A nanobody interface on a Pseudomonas HIRAN domain-containing protein

The surface covered by the nanobody combined a loop near the start of the target chain with neighbouring strands and one face of a helix. It belonged to a HIRAN domain-containing protein from Pseudomonas, and the sequence shown may represent a single domain. All structures and binding outcomes were computed, and none came from experiment.

Target sequence: MSRRPSKLQRVDLPALTGRIRGTTGFGFHVVGESYFQVELRHIRNNMSVAYDNDLEAFIVTEPNNPHDENACAVYIDSFKVGYLPSDAARDYVTQMRGNGVFGESCFQIRAKLTGGFGERPKIGVMLNLPAGPD

Starting nanobody: ELQLVESGGGLVQAGGSLTVSCAASGDSFFYFTMGWSRQAPGKERELVAEIRLDGRTKYADTVKGRFTISRDNAKNTLYLQMNSLKPEDTAMYYCAAYEFEFGGTRYVHWGQGTQVTVSG

Predicted starting complex, target first:
Amino acid sequence: MSRRPSKLQRVDLPALTGRIRGTTGFGFHVVGESYFQVELRHIRNNMSVAYDNDLEAFIVTEPNNPHDENACAVYIDSFKVGYLPSDAARDYVTQMRGNGVFGESCFQIRAKLTGGFGERPKIGVMLNLPAGPD
Amino acid sequence: ELQLVESGGGLVQAGGSLTVSCAASGDSFFYFTMGWSRQAPGKERELVAEIRLDGRTKYADTVKGRFTISRDNAKNTLYLQMNSLKPEDTAMYYCAAYEFEFGGTRYVHWGQGTQVTVSG
């Protein structure tokens, strides 16, 4: 995944497939955010922090990804901001197929941003799901 | 949390028509596949109709051609138009909203139901 530091581009997402039931906590780490810091700073700069610090996000499967057919991208405000970790993505795709969801899918979930200031200069993304073991 | 409230049930004569409605609140209606199920006394709850986010519908064989499910996302309201009603359609009618656990297992929010009674 190449870096695009000078250009913001929104992406047309696939048709919404459904919604993932979240938890009360935001414990699930997105990965690859380091490649999307321009997008994440833009998103943060345009969110209201006074009343609601969670965001609408979308998990989009990438079955045609040449590097990983199980890749699951995460989008906020039509910008890609990272991916599910590869083991979680593989399990997600496998379970979705087992439950009759095939091919490219787009599921809505809630997210929060973390860091991006002081000693933690990179913005991270947490999904509304439990943390993994350890 | 999504809350569902059904209305419009009542007594109707065989061959008649009735519309039941389900109002959703507390969450965005748009994200859910919606449906109607029914339960007659002494019987198990059965699916009547579903309508997906994209508007595609599915019906139980026993109601095809007589019942029409529809949704109004702007009003957060689900409808079931029931025509050519039969005494066998007598049941408590439940609104359902479906979302997914992570990994695709379905989770169902239920309303409390509205009674439809078909006489004659």
């Amino acid at each position: 995944m190449s870096r695009r530091p000078s250009k913001l581009q929104r992406v047309d997402l696939p048709a919404l497939t459904g919604r993932i039931r979240g938890t009360t906590g935001f414990g699930f780490h997105v990965v690859g955010e380091s490649y999307f810091q321009v997008e994440l700073r833009h998103i943060r700069n345009n969110m209201s922090v006074a009343y609601d610090n969670d965001l609408e996000a979308f998990i989009v499967t990438e079955p045609n990804n040449p590097h990983d057919e199980n890749a699951c991208a995460v989008y906020i405000d039509s910008f890609k901001v990272g991916y599910l970790p590869s083991d979680a993505a593989r399990d997600y795709v496998t379970q979705m197929r087992g439950n009759g969801v095939f091919g490219e899918s787009c599921f809505q979930i809630r997210a929060k941003l973390t860091g991006g200031f002081g000693e933690r200069p990179k913005i991270g993304v947490m999904l509304n799901l439990p943390a993994g073991p350890d | 949390e999504l809350q569902l409230v059904e209305s419009g049930g009542g007594l109707v004569q065989a061959g008649g028509s009735l519309t039941v409605s389900c109002a959703a609140s507390g969450d965005s209606f748009f994200y859910f596949t919606m449906g109607w199920s029914r339960q007659a006394p002494g019987k198990e709850r059965e699916l009547v109709a579903e309508i997906r986010l994209d508007g595609r519908t599915k019906y139980a064989d026993t109601v095809k051609g007589r019942f029409t499910i529809s949704r109004d996302n702007a009003k957060n309201t689900l409808y079931l138009q029931m025509n050519s009603l039969k005494p066998e359609d007598t049941a408590m009618y439940y609104c359902a909203a479906y979302e997914f656990e992570f990994g695709g297992t379905r989770y169902v929010h239920w309303g409390q139901g509205t009674q439809v009674t078909v006489s004659g």

Residues were numbered sequentially along each chain, not by an antibody scheme. Each step made one or two replacements in the parent sequence, the best nanobody up to that point, and was judged against it.

In the first step, Y31F made predicted binding much weaker. Y31, in CDR1, had rested against target L16, R19, E56 and Q108 and formed a hydrogen bond to E56. Phenylalanine lacks the hydroxyl for that bond, but the variant could not be placed reliably, so the cause remained uncertain.

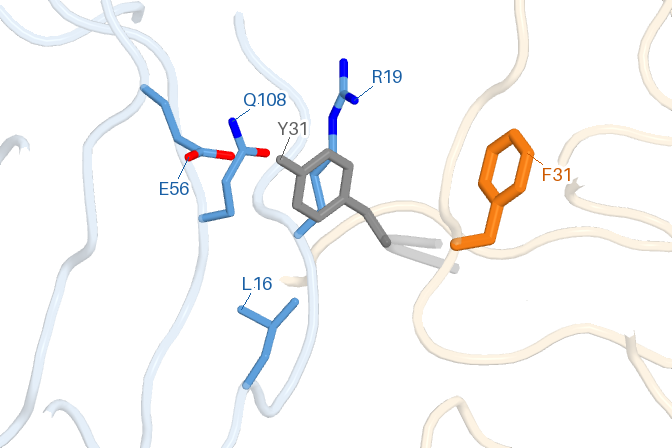
Y31F laid onto the parent's pose, with the old side chain in gray, the new one in orange and target L16, R19, E56 and Q108 in blue. In every panel, a dashed line is a polar contact in that particular model; the description keeps to bonds found in a majority of the models.

E101Y+F102L, in CDR3, was expected to reduce affinity greatly. Binder E101 had only grazed target I20 and R21, whereas F102 had sat in a hydrophobic patch formed by target I20, L84, Y92 and L129. No dependable complex emerged, and the two effects could not be separated.

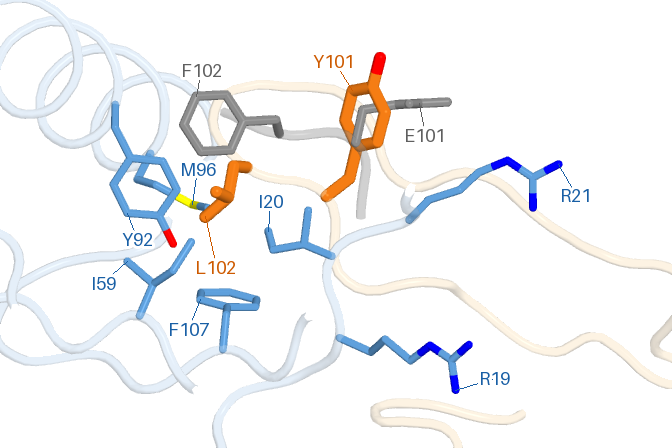
E101Y+F102L laid onto the parent's pose, near target I20, R21, Y92 and M96.

With F30R+L53I, predicted binding was stronger. In CDR1, position 30 exchanged a nonpolar contact with target L16 for a salt bridge to target E56, while I53 in CDR2 stayed against L16. Pairing the acidic residue while keeping the leucine covered may have provided the gain, although neither replacement was tested alone. Both entered the parent sequence.

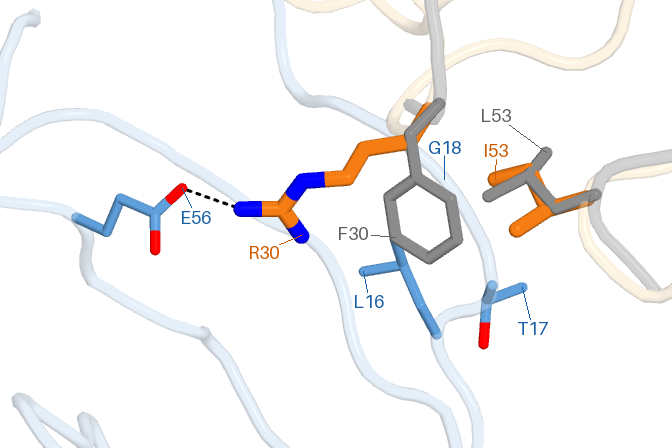
F30R+L53I with target L16, T17, G18 and E56.

T57K+F102L was expected to hurt binding. Position 57, in CDR2, made no lasting contact in either form. Binder L102 still reached target I20, Y92 and L129 but not F28 or L84, which suggested poorer filling of the patch. Salt bridges from binder E1 to target R21 and from binder D27 to target R19 also disappeared.

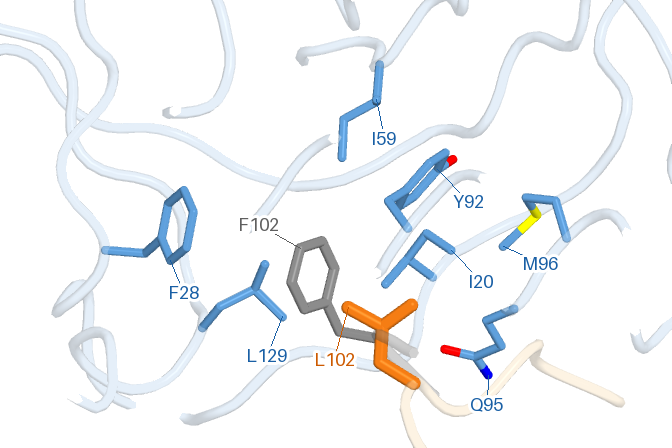
F102L with target I20, F28, Y92 and L129.

The next step, F32L+E101T, was expected to enhance affinity. L32 in CDR1 lay against target R19 as the phenylalanine had, and T101 only brushed target I20 and M96. Binder S28 gained contact with R19, but the E1 and D27 salt bridges were lost, as was a hydrogen bond from binder Y107 to target R21. These contacts did not readily explain the gain. The pair was carried forward.

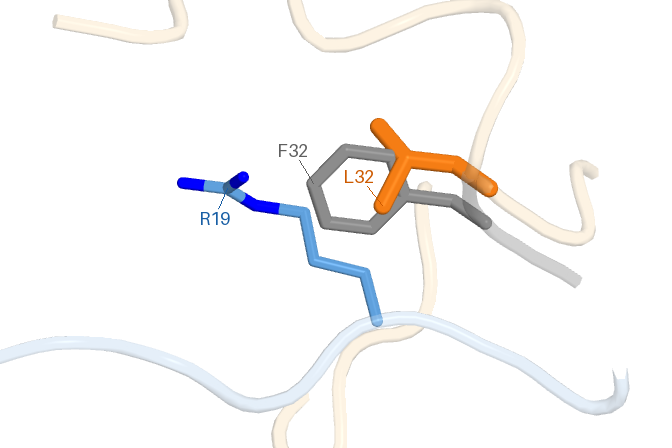
F32L beside target R19.

Y31F, applied to this new parent sequence, left predicted binding essentially unchanged and was not retained. The ring kept its contacts with target L16, R19, E56, F58 and Q108, losing only the hydrogen bond. The hydroxyl thus seemed more dispensable than in the first step, perhaps because binder R30 now also engaged target E56.

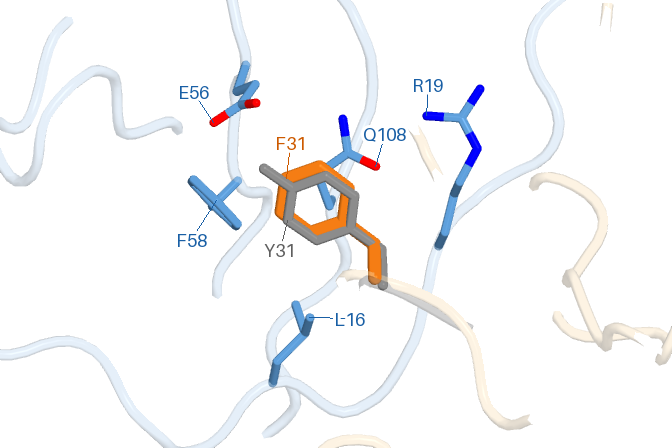
Y31F with target L16, R19, E56, F58 and Q108.

F102M+G104N gave weaker predicted binding. Of the hydrophobic patch, binder M102 retained only target Y92, although its backbone formed a hydrogen bond to target Q95. Position 104 in CDR3 remained peripheral. A flexible methionine probably covered the patch less well than a flat ring, though N104 may have contributed.

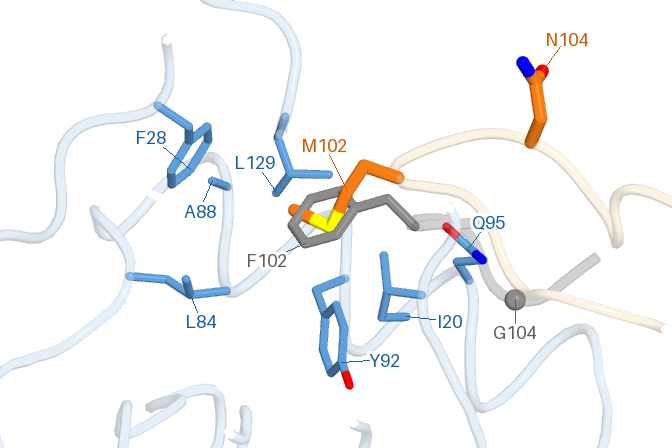
F102M+G104N with target I20, F28, L84, Y92, Q95 and L129.

F102L alone was expected to reduce affinity. Leucine held on to target Y92 and L129 but lost I20, F28 and L84, and the backbone of binder G103 no longer bonded to target N99. This isolated replacement suggested that hydrophobicity was insufficient without the size and shape of the ring.

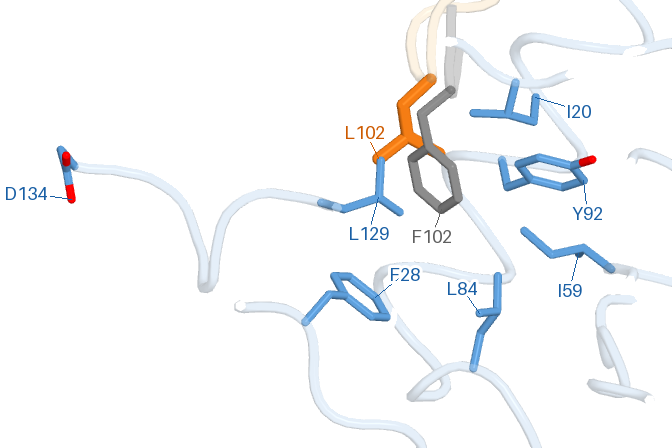
F102L among target I20, F28, L84, Y92 and L129.

After Y31F+F100P, predicted binding was far weaker, and the model settled on no reliable arrangement. F100, in CDR3, had touched target F107 and paired its backbone with those of target R19 and R21. Proline has no amide hydrogen and restricts the chain, so it probably disrupted that pairing, particularly as Y31F alone had been neutral in this parent.

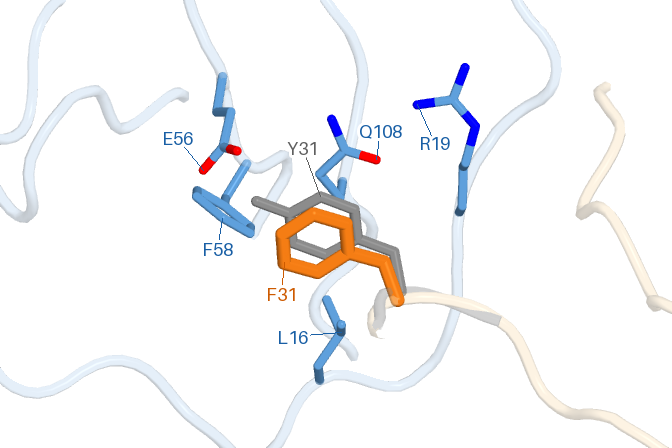
Y31F laid onto the parent's pose, with target L16, R19, E56, F58 and Q108.

Y107R, in CDR3, was expected to hurt. The tyrosine had lain against target R21, which the new arginine scarcely reached. An aromatic ring offers a good surface to an arginine side chain, whereas a second positive charge may have been repelled. A new contact between binder F100 and target G18 did not make up the difference.

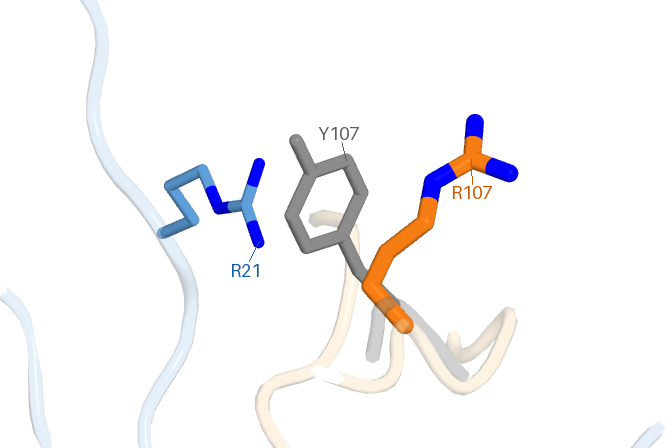
Y107R beside target R21.

Combining Y31F+F102L weakened predicted binding sharply. Binder F31 lost target F58 and the hydrogen bond to E56, while gaining a backbone bond with target R19. L102 again kept only target Y92 and L129, and the backbone bond of binder G103 moved from target N99 to Q95. The penalty exceeded that of F102L alone, suggesting that the tyrosine hydroxyl mattered more once another contact was compromised.

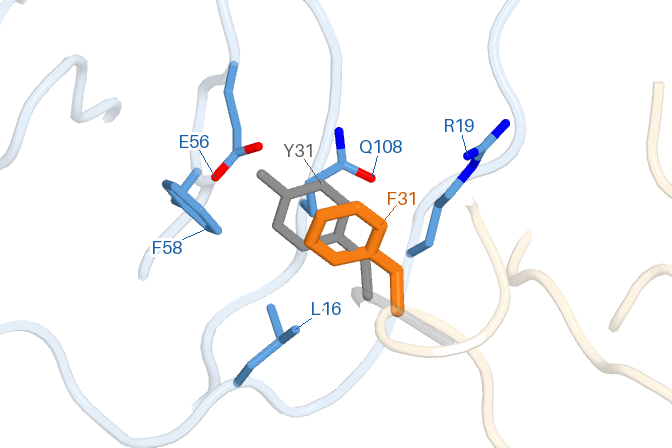
Y31F against target L16, R19, E56, F58 and Q108.

F100P+F102Y was expected to lower affinity severely, and its position on the target was uncertain. Proline again plausibly interfered with backbone pairing to target R19 and R21. Whether the hydrophobic patch could accept a tyrosine hydroxyl therefore remained open.

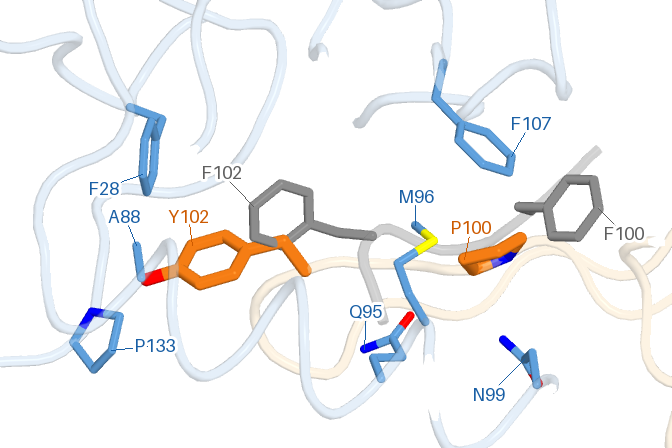
F100P+F102Y with target F28, Q95, M96, N99 and F107.

R30G+I53L produced much weaker predicted binding. Glycine removed the salt bridge to target E56 and only skimmed target L16, which the restored leucine still contacted. Binder F100 gained target M96 and N99, but S28 lost target R19 and G103 lost its bond to N99. Since position 53 kept its contact, removal of the arginine was the likelier cause, possibly compounded by a more flexible CDR1.

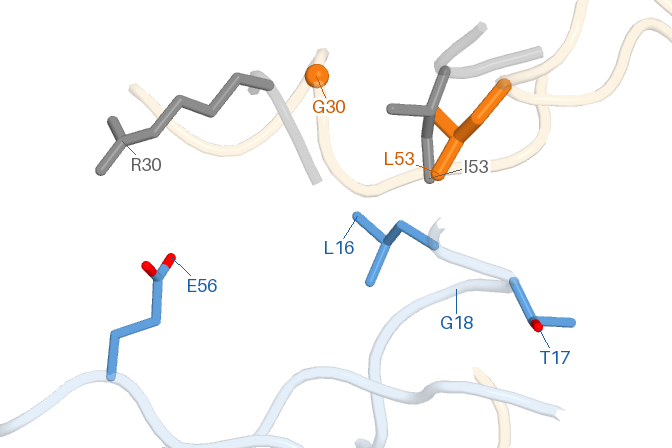
R30G+I53L with target L16, T17, G18 and E56.

G104I+T105N, in CDR3, was expected to hurt considerably and yielded no trustworthy complex. Both original residues had lightly touched target N99, and G104 also M96, which was too little to explain the loss. A branched side chain in place of glycine may have distorted the loop.

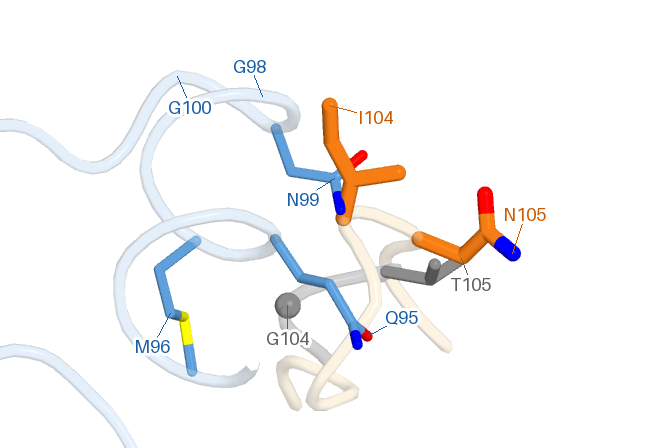
G104I+T105N laid onto the parent's pose, near target Q95, M96 and N99.

For Y31R+L32D, predicted binding was much weaker, and the nanobody could not be positioned with confidence. Y31 had spanned target L16, R19, E56, F58 and Q108, while L32 had leaned on R19. Although target E56 and R19 offered opposite charges, the charged pair apparently could not substitute for that packing.

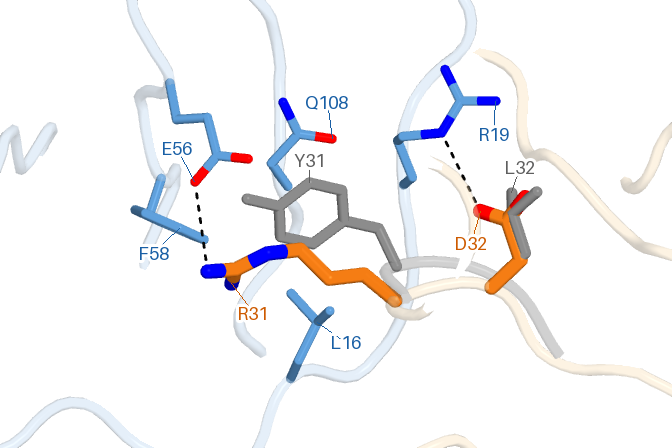
Y31R+L32D with target L16, R19, E56, F58 and Q108.

T33I, in CDR1, was expected to help and was kept. Threonine had made no persistent contact, whereas isoleucine lightly touched target T17, and binder F100 gained contact with target G18. The nonpolar side chain may have seated the binder better against this loop, although the visible changes were small.

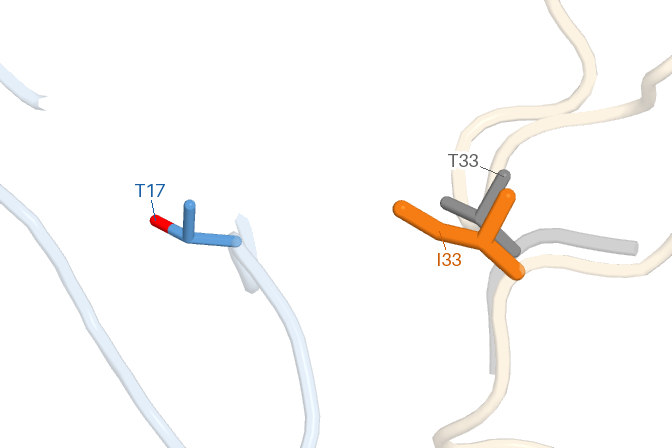
T33I beside target T17.

The best design overall carried F30R+F32L+T33I+L53I+E101T. Its interface was modelled with confidence, and its predicted binding was much stronger than that of the starting nanobody.

Final nanobody: ELQLVESGGGLVQAGGSLTVSCAASGDSFRYLIMGWSRQAPGKERELVAEIRIDGRTKYADTVKGRFTISRDNAKNTLYLQMNSLKPEDTAMYYCAAYEFTFGGTRYVHWGQGTQVTVSG

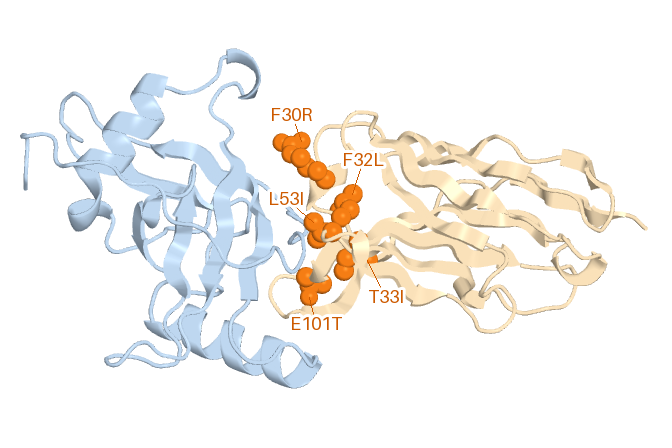
The final complex, with the target in pale blue, the binder in pale orange and side chains that differ from the start as orange spheres.

Taken together, the predictions favored a binder that held this target with both CDR1 and CDR3. In CDR1 they favored arginine at 30 opposite target E56, an aromatic ring at 31, most dependably tyrosine, and aliphatic residues at 32 and 33, supported by CDR2 I53 against target L16 and G18. In CDR3 they favored phenylalanine at 102 for the hydrophobic patch, a backbone at 100 able to pair with target R19 and R21, and tyrosine at 107 against R21. Binder E99 formed salt bridges to both arginines in the final model, and binder D27 to target R110, but neither was varied. The changes to avoid for predicted affinity were leucine at 102 and arginine at 107 and, on the evidence of paired replacements only, proline at 100, methionine at 102, glycine at 30, charges at 31 and 32, and larger residues at 104.